Designing an antibody Fv against PilZ

An arginine in a loop of the target, the type IV pilus assembly protein PilZ from Desulfurivibrio, meets tyrosines and aspartates from both chains of the starting antibody Fv.

Target sequence: MNQEQVTRHSFRLPVSGLDEVTVKINGREREIFNLSNHGIGVRFRPPEAFDPEGPPLAVELKLGDVDLRLTGKVVHISREGNDYLCGIDLVDLDETSRQHLLAHVARLRAQLFKSDE

Starting design: VH: EVQLQESGPSLVKPSQTLSLTCSVTGDSVSSNAWSWIRKFPGNKLEYMGYILQNGDTGYHPSLKSRISITRDTSKNQYYLQLNSVTTEDTATYYCARDDLDYWGQGTSVTVSS VL: DIVLTQSPATLSVTPGDSVSLSCRASQSISRALHWYQQKSHESPRLLIKYATKSVSGIPSRFSGSGSGTDFTLSINSVETEDFGMYFCQQSYSDNYTFGGGTKLEIK

Folding the sequences together gives this model.
């Protein structure tokens, strides 16, 4: 259910086990599970949870050899089992960062259609 | 190059508070997350907790009632405070960047009467 | 806590041997498993990230494999500077844990 909410409004690509994409939230590495032109999906495991009413998040997004320092805002939280799945919009993207993100999303899309699993 | 250095007492009496300082160079304390780890006699490593870029902290459940991690961004330092120590807190204490890729040299702390 | 069980506790080898060190997690941790070396009087040194990813400055004779619950650190042709303790560490949960270690010693 909650994955559908994210993908319906903004197309998001699954990111699982890829060495090319990592994320830190406030300096701590987290599991990223999807990526779009404007946002990321991040998994947290208990006992941690983000506060959607809290201040903006410092986001460091590594896309292959490119390191982007961005700002994020939690836009929804859902549960999957004992995990929290957080949708985070990337705000204040400058043009260079946006182009890197777009290029990487396009590359992931192409990889998905070439790979049979 | 990122470098970390622990400082503080090598001997603390039971029931007192252990206070350690980590001095960081080559990176900003306010731009990353930072950790404390300890190694007990017998080579057992324990991750004690962290302080995030925004100042939020997370602690090992067994230590939560008596541990505090704080920082001073103007000095580029962060700190460990462990209250009510016992002889079981005798260990080598390390500070590290939370990636656990850069570690201090470690400081040996003995808790003894 | 996620328990990491390392085996064997001690591994005695001759320089030039190739060896494998095991780390088993009490639950699936995907690829969130990292390997460290600690020599006497030194701090831990990161060898391998995310089960298989090499780290800059680490000799290529170190490699990692595995996913889920079973992980292996391989050292191809052990050198004399490789003797010491080896630890695995998981970052799957917020409460990071370490394995009990494997001592690699000269036979």
């Amino acid at each position: 259910m909650n994955q559908e909410q994210v993908t319906r409004h903004s197309f998001r690509l699954p990111v699982s086990g890829l060495d090319e994409v990592t994320v830190k939230i406030n300096g701590r590495e987290r599991e990223i599970f999807n990526l779009s032109n404007h946002g990321i999906g991040v998994r947290f495991r208990p006992p941690e949870a983000f506060d959607p009413e809290g201040p903006p998040l410092a986001v460091e997004l590594k896309l292959g050899d490119v390191d982007l320092r961005l700002t994020g805002k939690v836009v929804h939280i859902s549960r999957e089992g004992n995990d929290y799945l957080c949708g985070i919009d990337l705000v204040d993207l400058d043009e260079t960062s946006r182009q890197h993100l777009l290029a990487h999303v396009a590359r992931l899309r192409a990889q998905l259609f070439k790979s049979d699993e | 190059e990122v470098q970390l250095q622990e400082s503080g007492p090598s001997l603390v009496k039971p029931s007192q508070t252990l206070s350690l300082t980590c001095s960081v160079t080559g990176d900003s304390v306010s731009s990353n997350a930072w950790s404390w780890i300890r190694k007990f006699p017998g080579n057992k490593l324990e991750y004690m907790g962290y302080i995030l870029q925004n100042g939020d902290t997370g602690y090992h459940p067994s230590l939560k009632s008596r541990i505090s991690i704080t920082r001073d961004t103007s000095k580029n330092q962060y700190y460990l405070q462990l209250n009510s120590v016992t002889t079981e807190d005798t260990a080598t204490y390390y500070c590290a960047r939370d990636d656990l890729d850069y570690w201090g040299q470690g400081t040996s702390v003995t808790v003894s009467s | 806590d996620i328990v990491l069980t390392q085996s064997p506790a001690t591994l005695s080898v001759t320089p030039g041997d190739s060896v494998s060190l095991s780390c088993r997690a009490s639950q699936s941790i995907s690829r969130a498993l990292h390997w460290y070396q600690q020599k006497s009087h030194e701090s831990p040194r990161l060898l391998i990230k995310y089960a298989t990813k090499s780290v800059s400055g680490i000799p290529s004779r170190f490699s990692g494999s595995g996913s889920g619950t079973d992980f292996t650190l391989s050292i191809n042709s052990v050198e004399t500077e490789d003797f010491g303790m080896y630890f695995c560490q998981q970052s799957y949960s917020d409460n990071y844990t370490f394995g009990g270690g494997t001592k690699l010693e000269i036979k």

All structures and binding effects here are calculated, and only experiments could confirm them. H: and L: mark heavy- and light-chain residues; those without a prefix are the target's. Numbering is sequential along each chain. The working design is the best so far, initially the starting Fv.

What happens with L:lysine 49 to tyrosine, L:tyrosine 92 to tryptophan and L:aspartate 94 to valine? The lysine grazes Glu29, the tyrosine hydrogen-bonds to Arg45, and the aspartate forms salt bridges with Arg28 and Arg30.

Result: Computed binding drops sharply, and no reliable complex emerges. Losing the salt bridges is a plausible cause, though the mutations cannot be separated.

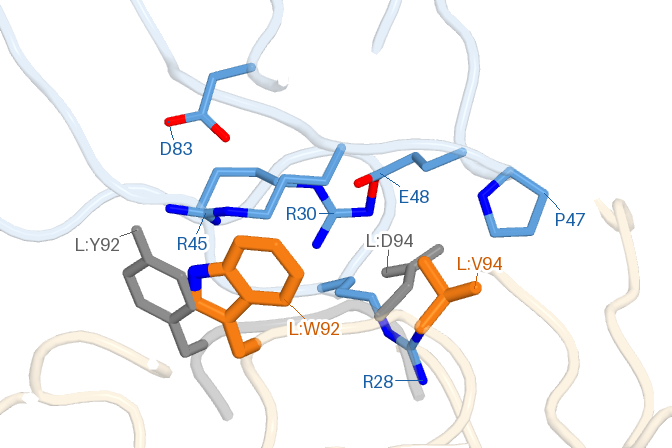
L:aspartate 94 to valine and L:tyrosine 92 to tryptophan near Arg28, Arg30 and Arg45, with old side chains gray, new ones orange and target residues blue. Dashes in these pictures mark polar contacts in a single prediction; the text counts only contacts that most of the models share.

What does H:aspartate 98 to phenylalanine do? This CDR-H3 aspartate forms a salt bridge with Arg28.

Result: The candidate is predicted to bind far more weakly, with no dependable placement. A bulky, neutral ring probably cannot replace the charge that pairs with the arginine.

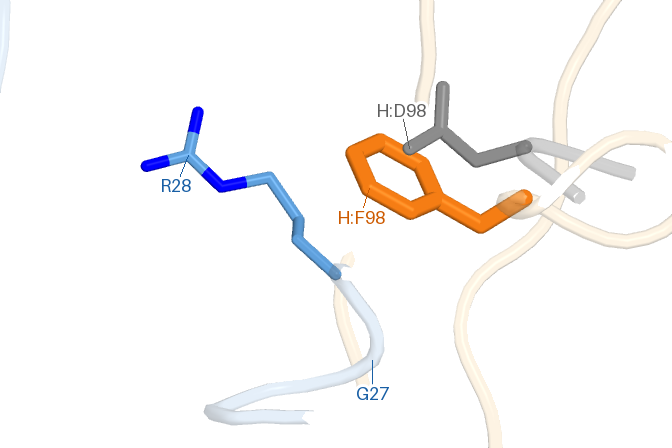
H:aspartate 98 to phenylalanine beside Gly27 and Arg28.

How do H:serine 31 to arginine, H:alanine 33 to arginine and L:arginine 31 to leucine fare? The serine skims Arg69, the alanine rests on Gly27, and L:Arg31 brushes Gly17 and Leu18.

Result: Computed binding falls steeply, leaving the pose uncertain. The added arginines may crowd an already positive patch.

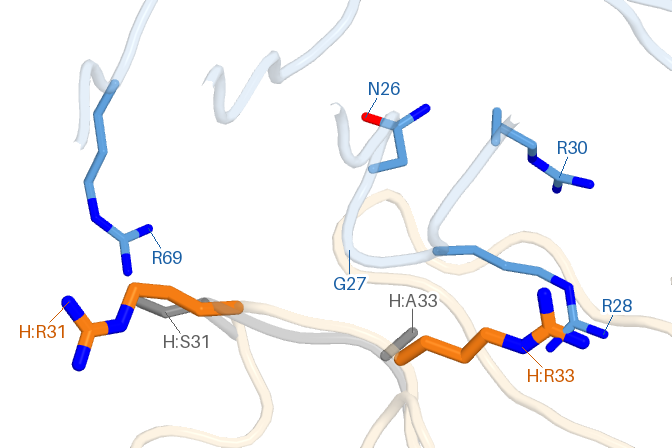
H:alanine 33 to arginine and H:serine 31 to arginine, overlaid on the earlier pose near Gly27, Arg28 and Arg69.

What follows from H:asparagine 32 to tyrosine? This CDR-H1 asparagine lightly touches Lys24 and Gly27.

Result: Computed binding goes down. Despite contacts gained elsewhere, the tyrosine finds no lasting partner, suggesting that a ring has little to rest on here.

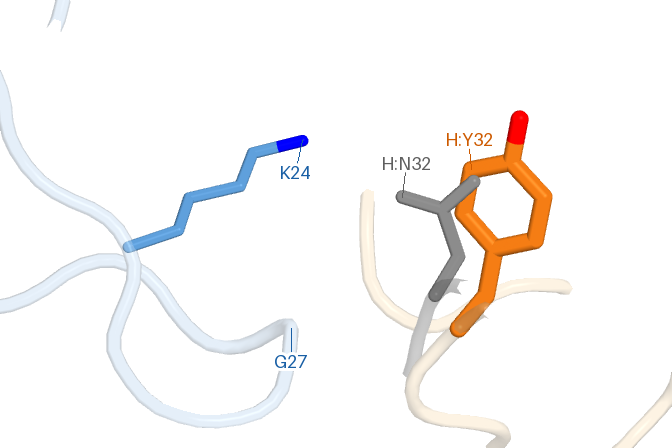
H:asparagine 32 to tyrosine near Lys24 and Gly27.

What about L:tyrosine 50 to phenylalanine, L:aspartate 94 to glutamate and L:tyrosine 96 to methionine? In that order, the originals hydrogen-bond to Glu29, pair with Arg28 and Arg30, and lie against Arg28.

Result: Predicted binding is about level, and the working design stays. L:Phe50 lies along Glu29, Arg30 and Glu31, L:Met96 touches Arg28, and L:Glu94 keeps both salt bridges, so either acid seems to serve.

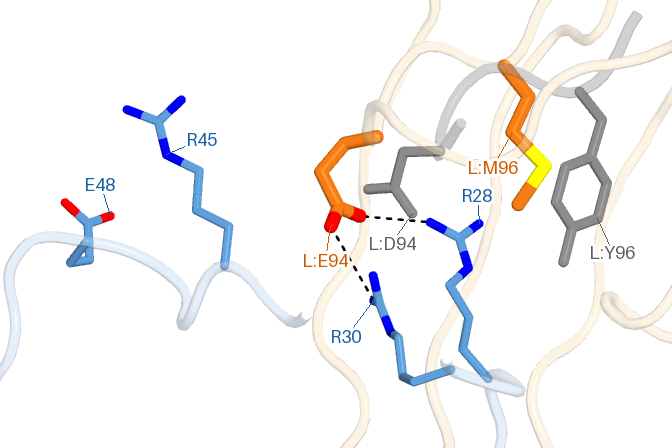
L:aspartate 94 to glutamate and L:tyrosine 96 to methionine near Arg28 and Arg30.

What comes of H:alanine 33 to serine, H:glutamine 53 to arginine and L:tyrosine 96 to leucine? The originals touch Gly27, Asn26 and Arg28, respectively.

Result: Much weaker binding is predicted, without a trustworthy pose. Extra positive charge or poorer packing around Arg28 could be responsible.

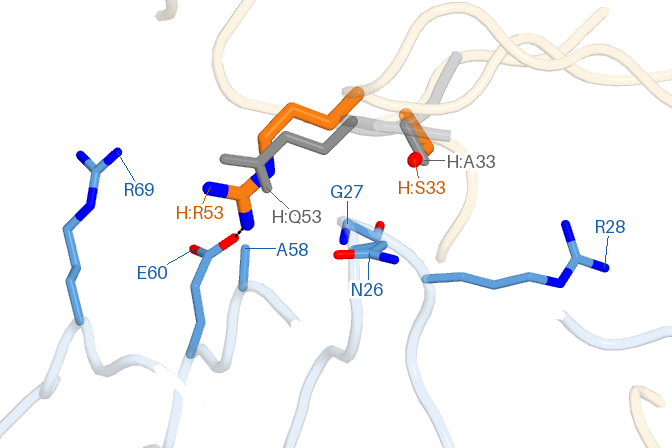
H:glutamine 53 to arginine and H:alanine 33 to serine near Asn26, Gly27 and Arg28.

How does binding respond to H:leucine 52 to aspartate, H:aspartate 99 to serine and L:lysine 53 to arginine? The leucine contacts Asn26 and Arg28, the aspartate pairs with Lys24, and the lysine just reaches Asp19.

Result: This candidate is predicted to bind more tightly and becomes the working design. H:Asp52 touches Arg28, H:Ser99 gives up the salt bridge, and L:Arg53 rests on Asp19 and hydrogen-bonds to its backbone. Arginine's branched tip suits backbone oxygens and may help, but its share is unknown.

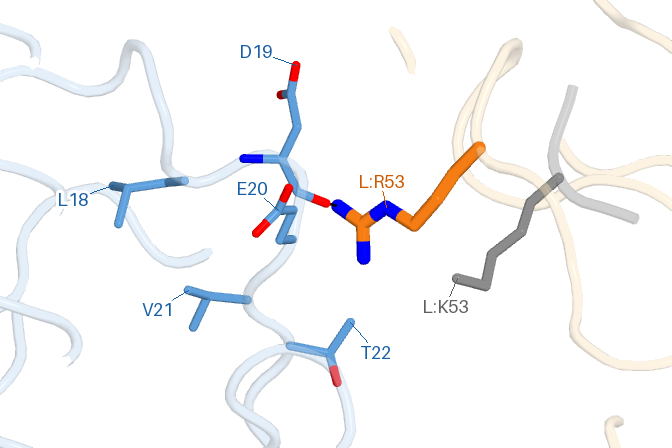
L:lysine 53 to arginine near Leu18, Asp19 and Thr22.

What is the effect of L:tyrosine 92 to glutamate? This CDR-L3 tyrosine lies against Arg45 and hydrogen-bonds to it through its own backbone.

Result: Computed binding goes down a long way. The pose shifts and the glutamate only grazes Arg43 and Arg45. Nearby opposite charges evidently do not guarantee a salt bridge.

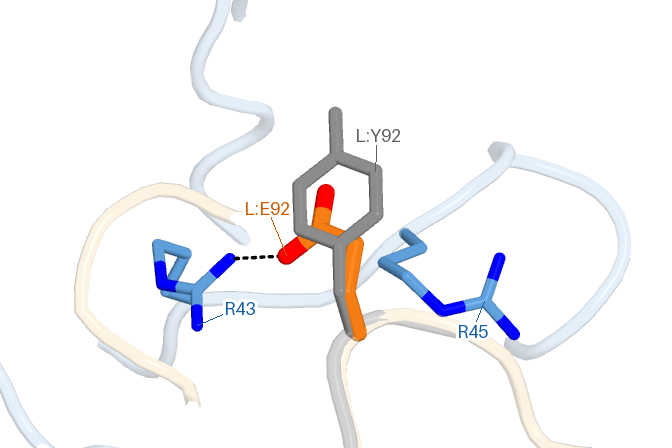
L:tyrosine 92 to glutamate near Arg43 and Arg45, with the old binder overlaid on the new pose.

What do H:glutamine 53 to valine, L:isoleucine 29 to valine and L:alanine 32 to serine bring? The glutamine hydrogen-bonds to the backbones of Asn26 and Gly27; the others make no lasting target contact.

Result: Computed binding goes up, and all three mutations carry forward. H:Val53 keeps the backbone-to-backbone bond with Asn26, and H:Ser99 settles against Glu29. Neither new light-chain residue steadily touches the target, and the contacts do not clearly explain the gain.

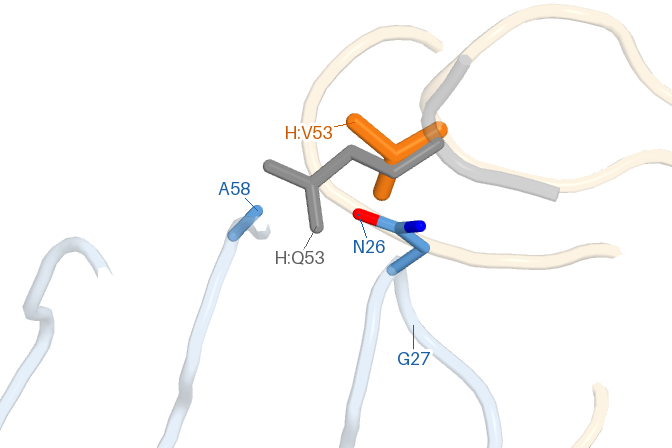
H:glutamine 53 to valine beside Asn26 and Gly27.

What changes with H:alanine 33 to asparagine, H:tyrosine 50 to phenylalanine and L:tyrosine 50 to phenylalanine? The alanine touches Gly27, H:Tyr50 flanks Arg28, and L:Tyr50 meets Thr22 and hydrogen-bonds to Glu29.

Result: Computed binding holds roughly steady, so the working design stands. In a shifted pose, H:Asn33 bonds to the Asn26 backbone, H:Phe50 stays on Arg28, and L:Phe50 spans Glu29 to Glu31. H:Val53 loses Asn26, so gains and losses may cancel.

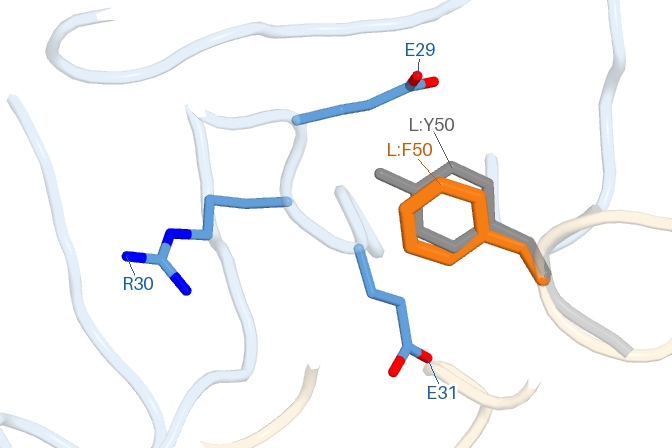
L:tyrosine 50 to phenylalanine near Glu29, Arg30 and Glu31, with the old binder overlaid on the new pose.

Where do H:asparagine 32 to glycine, L:aspartate 94 to serine and L:tyrosine 96 to arginine lead? The asparagine now hydrogen-bonds to Lys24 and the tyrosine to Arg28, while the aspartate pairs with Arg28 and Arg30.

Result: The Fv is predicted to bind much more weakly. It shifts, putting L:Ser94 on Pro46 and L:Arg96 on Pro47, while H:Gly32 skims Arg28. H:Tyr47 and H:Tyr50 lose that arginine, perhaps because its pocket has traded a negative charge for a positive one.

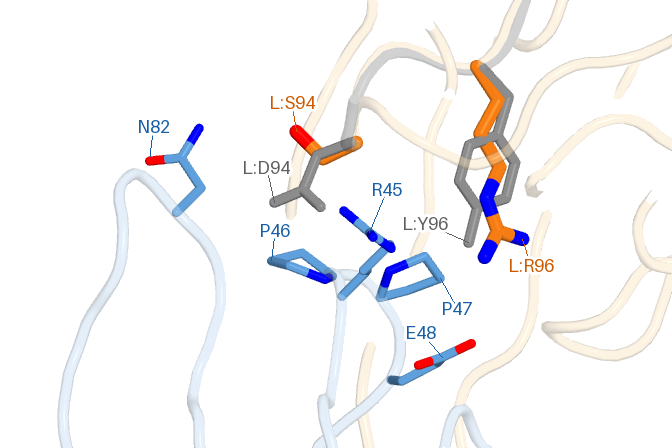
L:aspartate 94 to serine and L:tyrosine 96 to arginine near Pro46 and Pro47, with the old binder overlaid on the new pose.

What happens with H:alanine 33 to glutamate, H:aspartate 56 to asparagine and L:valine 55 to isoleucine? Only the alanine steadily touches the target, at Gly27.

Result: Predicted binding falls heavily, and the Fv cannot be placed reliably. Glutamate may be too long to fit against this loop.

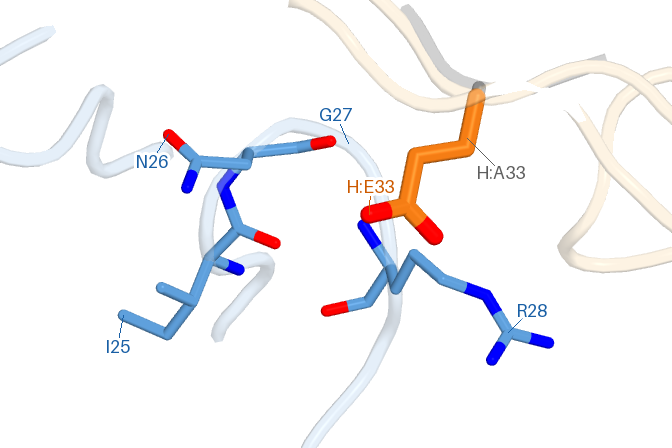
H:alanine 33 to glutamate, overlaid on the earlier pose near Asn26, Gly27 and Arg28.

How does L:tyrosine 92 to glycine fare? The tyrosine still rests against Arg45, with its backbone hydrogen bond intact.

Result: Tighter binding is predicted, and the mutation joins the working design. Glycine hardly contacts Arg45, but the L:Ser28 backbone now bonds to it, while L:Arg31 reaches Val15 and L:Tyr50 reaches Glu31. Removing the side chain may let neighboring loops settle closer, as glutamate would not.

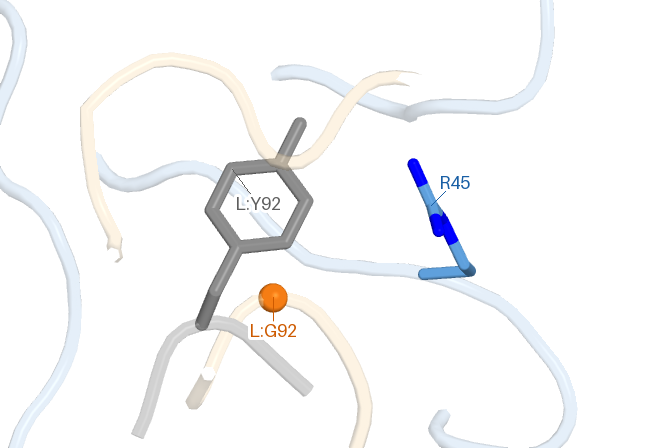
L:tyrosine 92 to glycine beside Arg45.

What about H:tyrosine 50 to histidine, H:aspartate 52 to leucine and L:arginine 31 to glycine? The tyrosine flanks Arg28, and the aspartate brushes Asn26 and Arg28. The arginine touches Val15, pairs with Glu31 and bonds to the Ile32 backbone.

Result: Computed binding goes down sharply. H:His50 hydrogen-bonds to Arg28 and H:Leu52 meets Asn26, but L:Gly31 holds nothing steadily. The lost arginine contacts are a likely contributor.

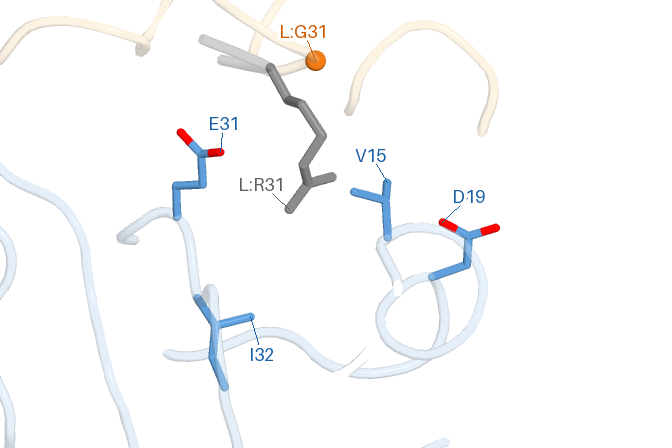
L:arginine 31 to glycine near Val15, Glu31 and Ile32.

What follows from H:alanine 33 to serine, L:serine 30 to glycine and L:arginine 53 to lysine? The alanine touches Gly27 and Arg28, and the serine meets Arg43 and hydrogen-bonds to Glu31. The arginine bonds to Thr22 and the backbones of Leu18, Asp19 and Val21.

Result: The candidate is predicted to bind more weakly. H:Ser33 bonds to the Asn26 and Gly27 backbones, but L:Gly30 only skims Glu31 and Arg45, and L:Lys53 merely rests on Asp19. The lost hydrogen bonds probably outweigh those gained.

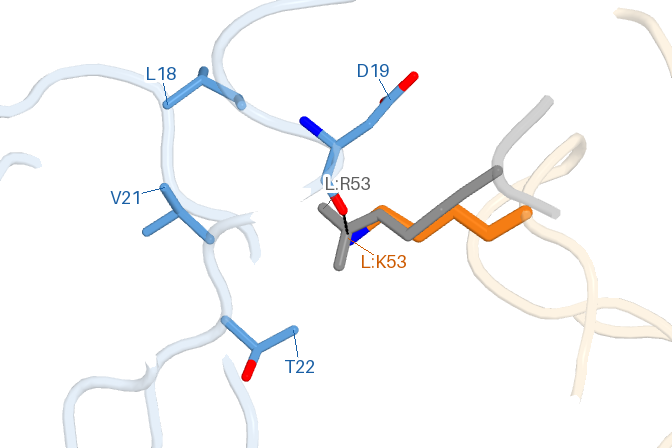
L:arginine 53 to lysine near Leu18, Asp19, Val21 and Thr22.

The best design overall carries H:Asp52, H:Val53, H:Ser99, L:Val29, L:Ser32, L:Arg53 and L:Gly92. Its interface is modelled with confidence, and it is predicted to bind far more tightly than the start.

Final design: VH: EVQLQESGPSLVKPSQTLSLTCSVTGDSVSSNAWSWIRKFPGNKLEYMGYIDVNGDTGYHPSLKSRISITRDTSKNQYYLQLNSVTTEDTATYYCARDSLDYWGQGTSVTVSS VL: DIVLTQSPATLSVTPGDSVSLSCRASQSVSRSLHWYQQKSHESPRLLIKYATRSVSGIPSRFSGSGSGTDFTLSINSVETEDFGMYFCQQSGSDNYTFGGGTKLEIK

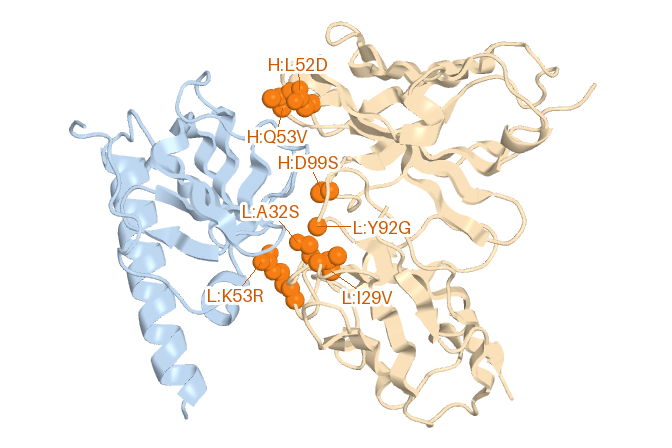
The whole final complex, with the target pale blue, the binder pale orange and side chains that differ from the start as orange spheres.

The predictions favor an acidic, aromatic pocket for Arg28: H:Asp98 and an acid at L:94, surrounded by H:Tyr47, H:Tyr50 and L:Tyr96. Beside it, they favor compact H:Ala33 against Gly27 and a backbone bond from H:Val53 to Asn26. On the light chain, they favor hydrogen-bond donors: L:Arg31 and L:Ser30 at Glu31, and L:Arg53 along the backbone around Asp19. Glycine does best of the residues tried at L:92.

They argue against added positive charge around Arg28, removal of its acidic partners, long charged side chains at H:33, tyrosine at H:32 and glutamate at L:92. Only H:32, H:98 and L:92 are tested by single mutations, so the other preferences are more tentative.